Mutational analysis of a nanobody interface with SdhE

A phenylalanine near the C terminus of SdhE, a bacterial FAD assembly factor, is the most distinctive residue of the site considered here: a large hydrophobic ring in a loop that is otherwise rich in polar side chains. Nearby helices and a second loop complete the surface, which faces a nanobody (VHH) of 116 residues.

Target sequence: MNTQAPEHVDDLRRRLMYQSDHRGTKEMDIILGRFARDYVPDFSAEELADYANVLQLNDVDLYNWVTGQATPPANVVTPVLRKLLDHQPFDR

Starting nanobody: QLQLVESGGGLVQAGGSLRLSCTASGSTFVMGWFRQGPGKEREFVAYIRVGDGSTYYADSVKGRFTISRDNAKNTLYLQMNSLKSEDTAVYYCAAKSLDNVAKSVWGKGTRVTVSS

Structure prediction before any mutation:
């Protein structure tokens, strides 16, 4: 195996957890951080790849979709983006 | 300051129905219901996203409970049908506004008791 290969699944999981908490705004850190803590530990490799693509989307768009201020285009919605949009937004 | 006032709780026989209400004093982008039964942690029941009306339910209440909202009255409802003793709890209204997405606002709760 090439030790310089692309990210191992465990490294990808850790990076996505970190990225979810470090978006650069308080609102997006909270929204994505809570989602990641609830879901990312149990994501399959396929779901991690999906989530990595979700985190590449524009944060203004993500914020507007999560808060219901806009509807994402159908071709953008993936299984993981759907989970994010449906995630209950309240503190327990 | 956003405030939430619940009403509609009471004593009901198993198999019966109740409708809870929650009136918000200001703008919200999401509203929902949680409940806390005796000796249990507070658990999610249902929420509605204000902008598009999308609804979401806990598995334990799907098909029996319906969440809805009257935009003109700024009032959230929970229609509870086919009530069971395990639905006995204090029901809390929750909401968030776009002014502070980090913080949930909670009502004081309304008690529902389902007798067998």
């Amino acid at each position: 195996m090439n030790t310089q290969a692309p990210e191992h699944v465990d490294d990808l999981r850790r990076r996505l957890m970190y990225q979810s908490d470090h978006r650069g705004t308080k609102e997006m850190d909270i929204i994505l951080g809570r989602f990641a803590r609830d879901y990312v530990p149990d994501f399959s490799a396929e779901e991690l790849a999906d989530y990595a693509n979700v985190l590449q989307l524009n944060d203004v768009d993500l914020y507007n979709w999560v808060t219901g201020q806009a509807t994402p285009p159908a071709n953008v919605v993936t299984p993981v983006l759907r989970k994010l949009l449906d995630h209950q937004p309240f503190d327990r | 300051q956003l405030q939430l006032v619940e009403s509609g709780g009471g004593l009901v026989q198993a198999g019966g129905s109740l409708r809870l209400s929650c009136t918000a004093s200001g703008s919200t982008f999401v509203m929902g219901w949680f409940r806390q039964g005796p000796g249990k942690e507070r658990e999610f029941v249902a929420y509605i996203r204000v902008g598009d009306g999308s609804t979401y339910y806990a598995d334990s209440v799907k098909g029996r409970f319906t969440i809805s909202r009257d935009n003109a009255k700024n009032t959230l409802y929970l229609q509870m049908n086919s009530l069971k003793s395990e639905d006995t709890a204090v029901y809390y209204c929750a909401a968030k506004s776009l002014d502070n997405v980090a913080k949930s606002v909670w009502g004081k709760g309304t008690r529902v008791t389902v007798s067998s």

All structures and effects on binding are computed, not measured, and reflect a prediction model's assessment of the interface. Numbering is sequential along each chain and follows no antibody scheme.

In the starting model, binder residues V30, F34, Y47, A94 and K96 surround the phenylalanine, target F90. Binder F29 and L98 meet target T67, while binder V101 and A102 lie against helical residues. Each variant is made from, and compared with, the current lead, which is initially the starting design.

(1) L98H is predicted to bind worse than the starting design. The leucine rests against target T67 and Q69, whereas the histidine variant cannot be placed reliably on the target. A polar ring may suit this patch less well than an aliphatic side chain, but there are no new contacts to check this against.

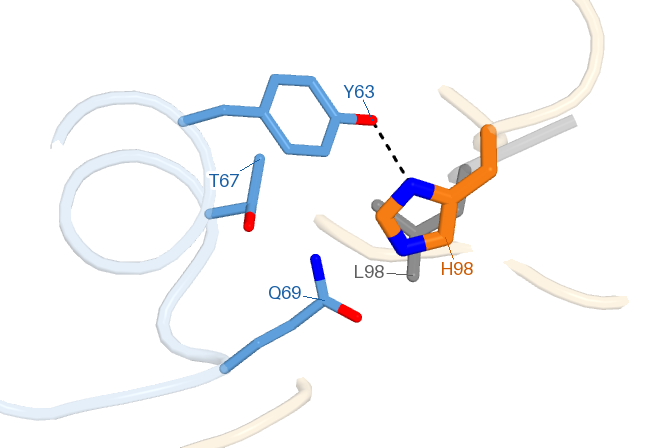
Binder mutation L98H, with the old side chain in gray, the new one in orange, and target Y63, T67 and Q69 in blue. Each close-up shows one of several predicted models, with close polar atoms joined by dashes; the discussion ignores those that don't recur across predictions.

(2) With Y47F, the nanobody is predicted to bind better, and this variant becomes the current lead. The tyrosine hydrogen-bonds to the backbone of target D86 and H87 and lies along H87 to F90. Phenylalanine gives up those bonds but packs along the whole stretch from D86 to F90, while binder F34 gains target Q88 and binder W106 gains F90. Removing the hydroxyl plausibly lets the loop settle more closely against the binder's aromatic face.

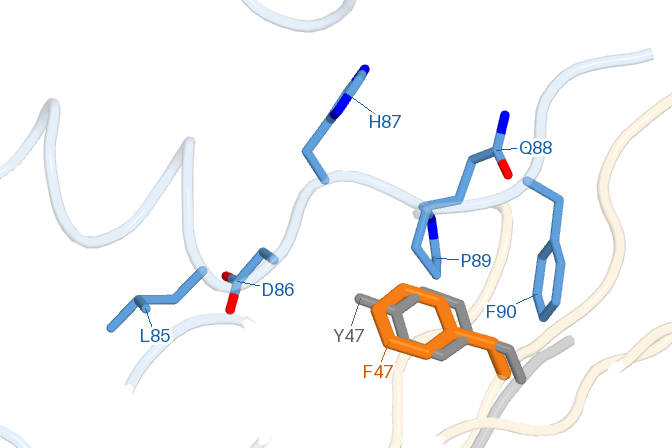
Y47F beside the target segment from L85 to F90.

(3) R49K is also predicted to bind better and is carried forward. The arginine touches target T67 and hydrogen-bonds to the backbone of L85. Lysine retains the L85 bond, adds bonds to the backbone of target W65 and V66, and lies against G68. Its compact ammonium group appears to fit this cluster of carbonyl oxygens better than the broad, flat guanidinium does.

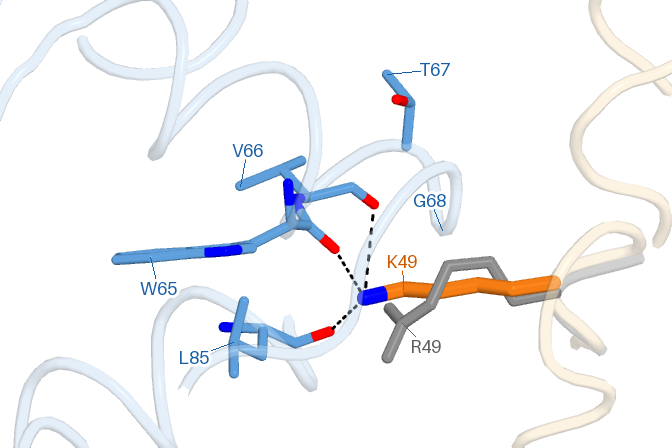
R49K with target W65, V66, T67, G68 and L85.

(4) The F47E variant is predicted to bind far worse than the current lead. It removes the ring that supports target D86 to P89, and no dependable binding geometry emerges. A likely explanation is that glutamate offers little nonpolar surface and puts a charge where shedding water would be costly.

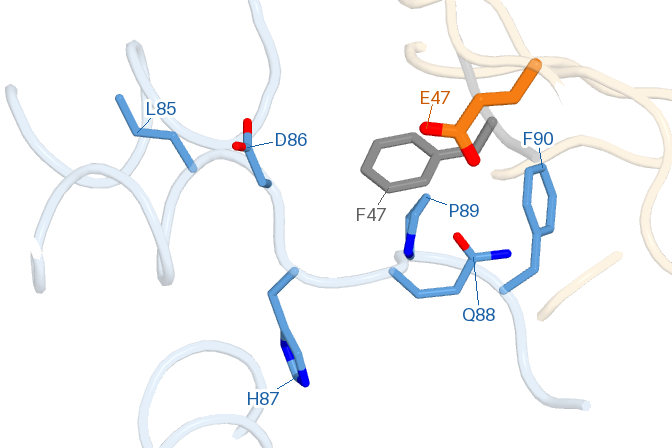
F47E alongside target residues L85 to F90.

(5) F47K, at the same position, is predicted to bind worse. Lysine bonds to the backbone of target D86 and touches F90, but the ring's packing along D86 to P89 disappears, as does the contact of binder V30 with target P89. Together with the tyrosine and glutamate results, this suggests that broad nonpolar contact matters more here than hydrogen bonding.

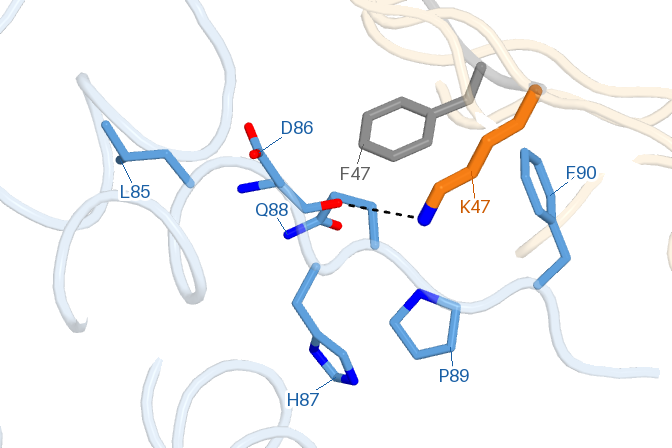
F47K near target D86, H87, Q88, P89 and F90.

(6) A95Q gives a nanobody that is predicted to bind worse. Neither side chain does more than graze target F90. Elsewhere, binder S104 gains hydrogen bonds to target D91, but binder K49 loses target G68 and binder V101 loses target I31 and Y63. The cost therefore seems indirect, perhaps arising from a shift in the loop that follows position 95.

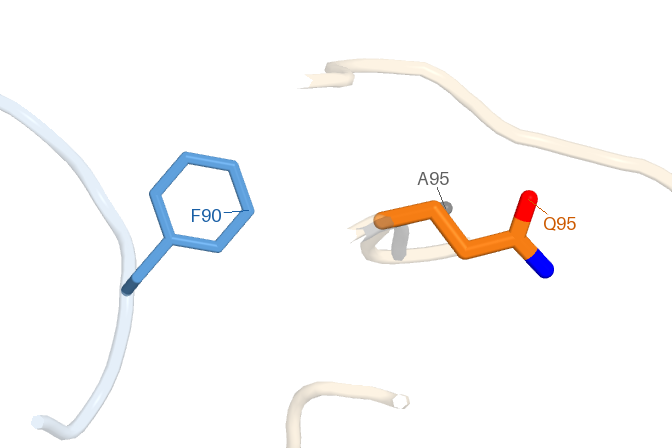
A95Q and target F90.

(7) In combination, M31Y+D52L+A95Y is predicted to bind far worse. Binder positions 31 and 95 remain marginal to target F90, and L52 gains packing against target T71. Meanwhile, binder K49 loses its bond to the backbone of target W65, and binder K96 trades its bond to target P89 for simple packing. The bulky tyrosines may distort the binder, although no single mutation can be blamed.

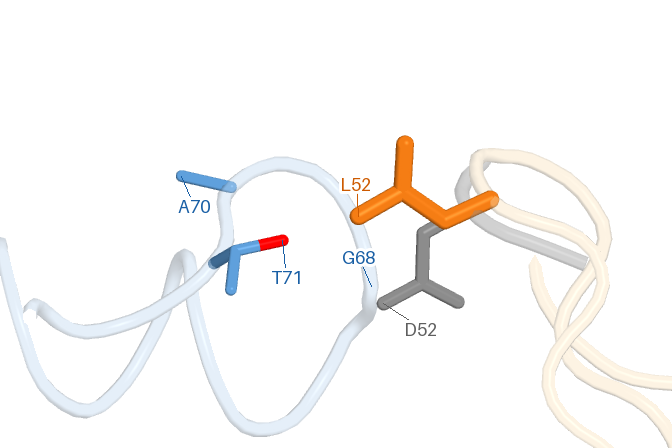
D52L with target G68, A70 and T71.

(8) F29Y is predicted to bind better, and it joins F47 and K49 in the current lead. Both rings rest on target T67, the added hydroxyl shows no hydrogen bond to the target, and binder V101 loses its contact with target I31. The contacts do not explain this gain.

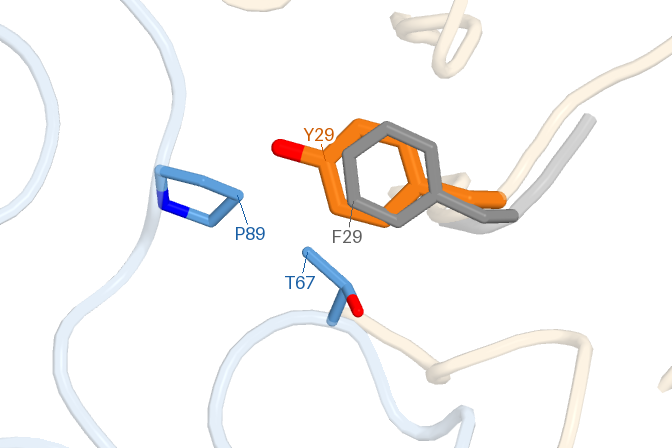
F29Y near target T67 and P89.

(9) The variant F47Y+K49R+S104T is predicted to bind far worse. Y47 recovers its bonds to the target backbone, but R49 lacks those that lysine makes to target W65 and V66. T104 keeps the serine's bond to the backbone of target D91 and touches F90, which binder W106 no longer reaches. Reversing two earlier gains is the likeliest cause, though this variant does not isolate the threonine.

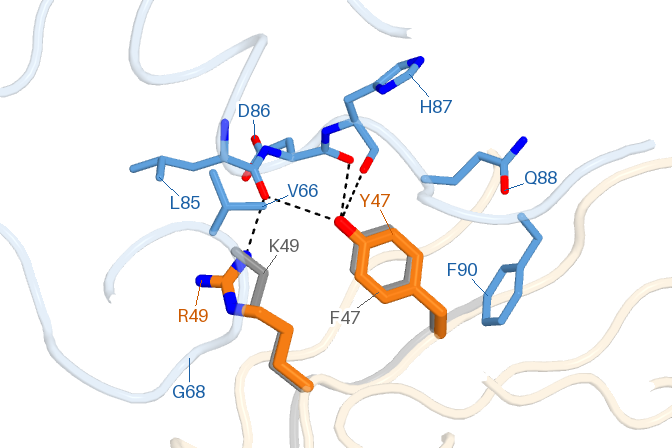
F47Y and K49R with target V66, G68, L85 to Q88, and F90.

(10) F47Y+D52S+L98R is likewise predicted to bind far worse. Binder D52 packs against target G68 and shares a backbone hydrogen bond with it, whereas S52 makes no lasting contact, and binder K49 also leaves G68. R98 bonds to the backbone of target T67 and touches Q69, and Y47 again bonds to the C-terminal loop. The new polar contacts evidently do not offset the combined cost, which cannot be divided among the mutations.

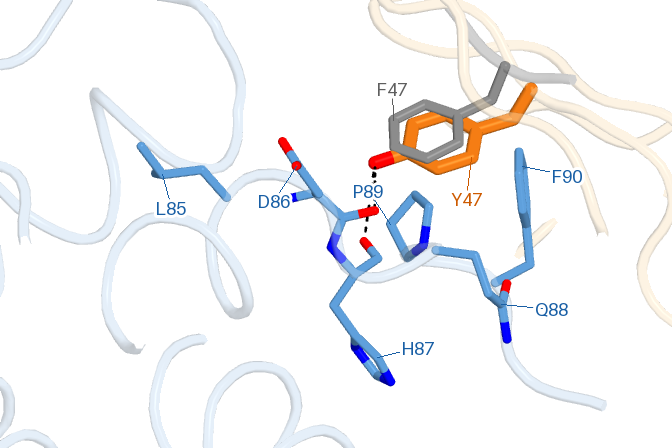
F47Y against target residues L85 to F90.

(11) With Y29T+Y56H+V101R, the design is predicted to bind far worse. The short T29 scarcely reaches target T67, H56 adds a hydrogen bond to target D86, and R101 exchanges packing on target E27 for a bond to Y63. Binder L98 and A102 also lose their respective contacts with target T67 and I30. Lost packing may outweigh the new hydrogen bonds, but the individual effects are unresolved.

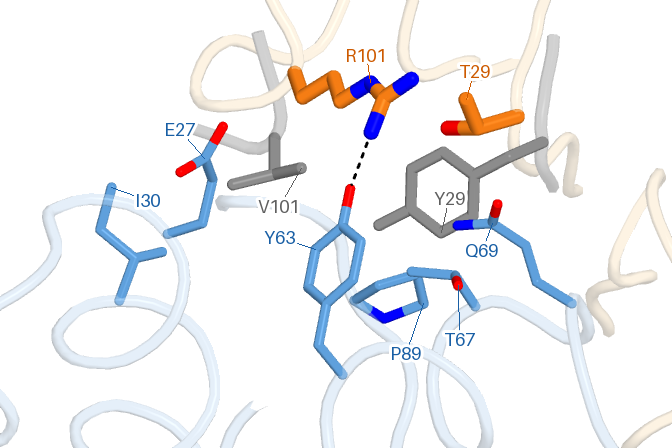
V101R and Y29T with target E27, I30, Y63, T67, Q69 and P89.

(12) K49W+A94E+A95V is predicted to bind far worse, and the model finds no trustworthy arrangement for the complex. Tryptophan could hardly reproduce the lysine's bonds to target W65, V66 and L85, while glutamate introduces a charge where A94 meets target F90. Either could be damaging, as could the extra bulk at binder position 95.

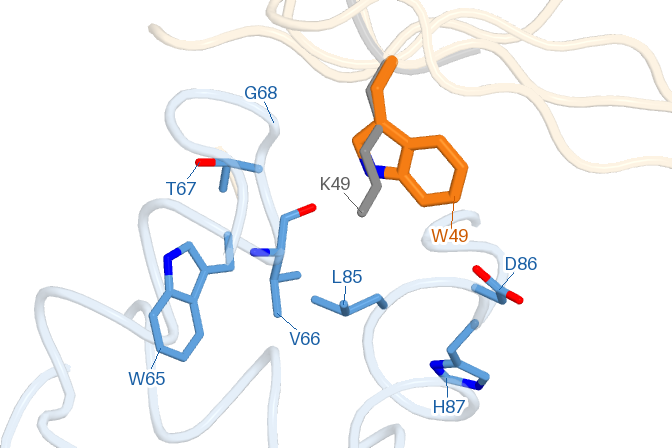
K49W, laid onto the earlier design's pose, with target W65 to G68 and L85 to H87.

(13) S104T alone is predicted to bind about as well as the current lead, which stays unchanged. Threonine preserves the bond to the backbone of target D91 and adds packing on F90 and D91, while binder W106 loses F90. The gains and the loss may cancel.

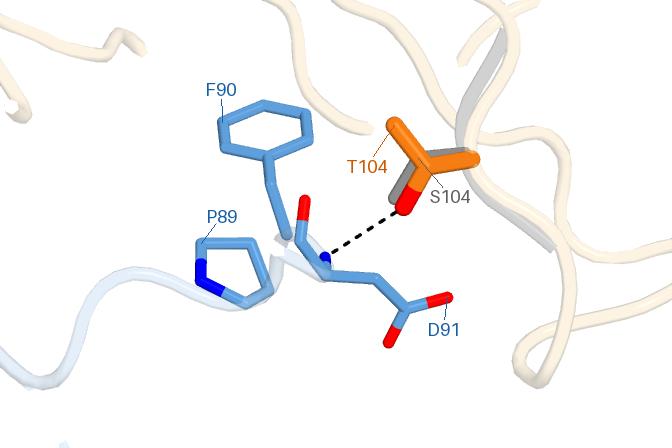
S104T beside target P89, F90 and D91.

(14) The S104W variant is predicted to bind far worse. Tryptophan contacts target Q88 and D91 and bonds to the backbone of P89, but the surrounding interface is rearranged. Binder V30 loses target P89 and F90, binder F44 loses Q88, and F90 now meets binder R42. The large indole seems to displace the target loop from its usual seat.

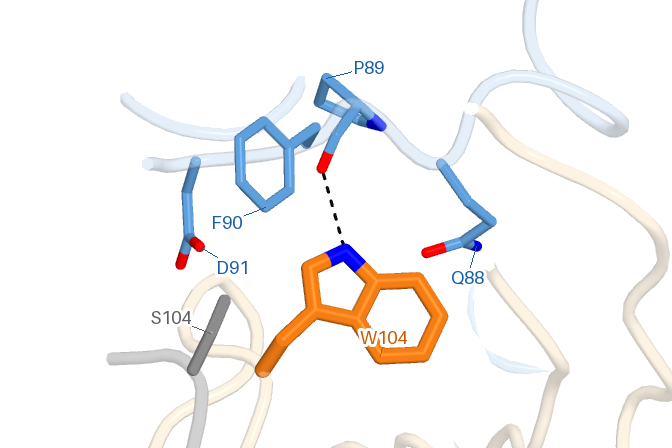
S104W with target Q88 to D91.

(15) A102G leaves predicted binding essentially unchanged and is not retained. Alanine rests on target I30, whereas glycine only brushes I30 and D91. This small methyl contact apparently contributes little.

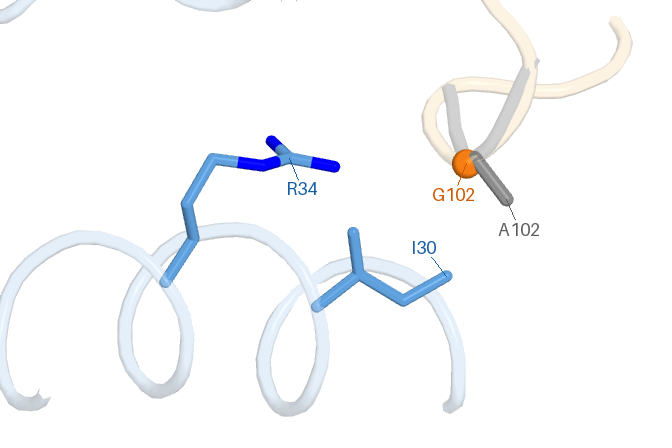
A102G near target I30 and R34.

(16) G51K+D52F+S104T is predicted to bind better and becomes the current lead. Where glycine hardly reaches the target, K51 lies along target Q69 and bonds to its backbone. F52 exchanges the aspartate's contacts with target G68 for packing on A70, and T104 touches target F90 while keeping the D91 bond. Because S104T alone is neutral, the gain probably involves position 51, position 52 or both.

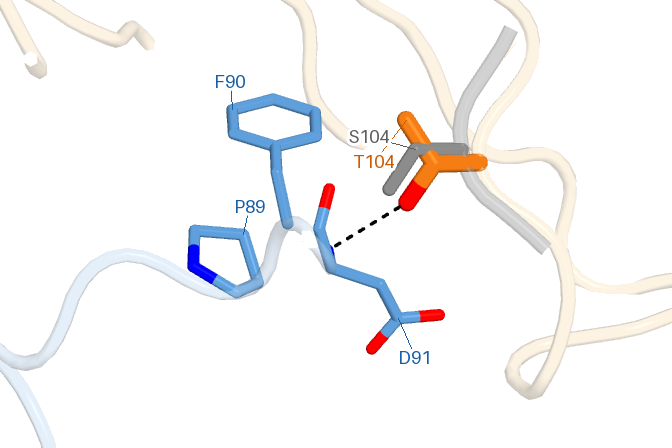
S104T within the combined variant, with target P89, F90 and D91.

(17) Against this lead, K96V is predicted to bind far worse. Valine packs against target P89 and F90 but cannot supply the lysine's hydrogen bond to the P89 backbone. Although contacts appear elsewhere, binder F47 loses target D86 and H87, and binder F34 loses Q88. The lysine may therefore hold the loop in register with the aromatic face.

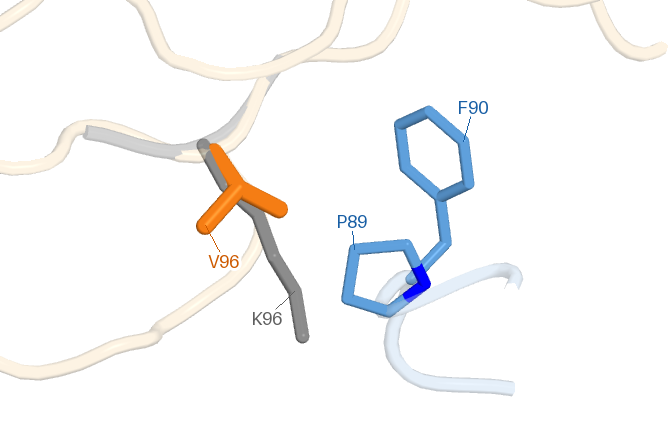
K96V with target P89 and F90, the old binder laid onto the new pose.

(18) Y29N is predicted to bind worse, so the tyrosine stays. Asparagine replaces ring packing on target T67 with a bond to its backbone, while binder K51 loses its bond to target Q69 and binder A102 leaves target I30. An aromatic surface appears to serve this position better than a small amide.

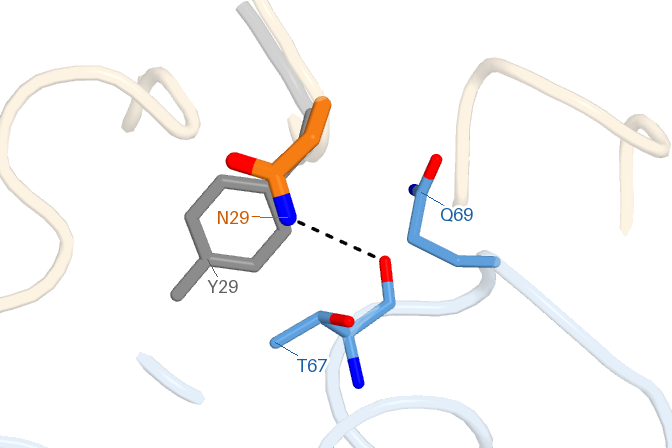
Y29N beside target T67 and Q69.

The best design overall is variant 16, which carries F29Y+Y47F+R49K+G51K+D52F+S104T. It is predicted to bind far better than the starting nanobody, and its interface is modelled with confidence. The model also shows a salt bridge between binder E41 and target R92, which no variant tests directly.

Final sequence: QLQLVESGGGLVQAGGSLRLSCTASGSTYVMGWFRQGPGKEREFVAFIKVKFGSTYYADSVKGRFTISRDNAKNTLYLQMNSLKSEDTAVYYCAAKSLDNVAKTVWGKGTRVTVSS

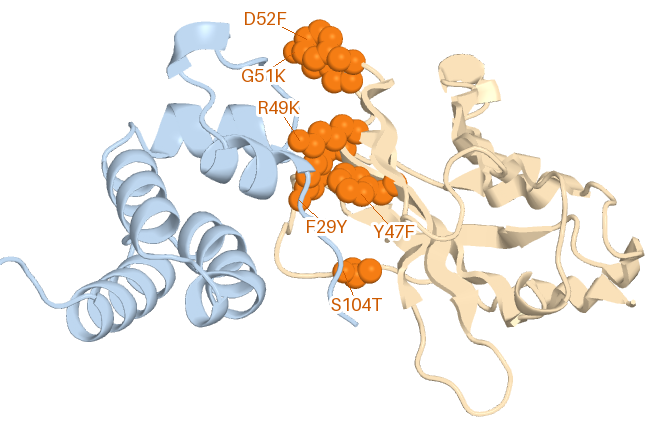
The final complex, with the target in pale blue, the binder in pale orange, and side chains that differ from the start as orange spheres.

Against SdhE, the predictions favor a binder that cradles the target segment from D86 to F90 on a nonpolar face. Phenylalanine is the preferred residue among those tried at binder position 47, accompanied by V30, F34, F44 and A94. Lysines at binder positions 49 and 96 appear to fasten the target through its backbone. Along target T67 to A70, the models favor an aromatic residue at binder position 29, preferably tyrosine, and the pair K51 and F52, whose contributions are not separated. Binder position 104 suits a small hydroxyl side chain, and position 102 tolerates alanine or glycine.

The predictions disfavor a charge or hydroxyl at binder position 47, arginine at 49, valine at 96, histidine at 98 and tryptophan at 104, and they give no support to enlarging A95. More generally, they favor hydrogen bonds that add to the existing packing over those gained at its expense.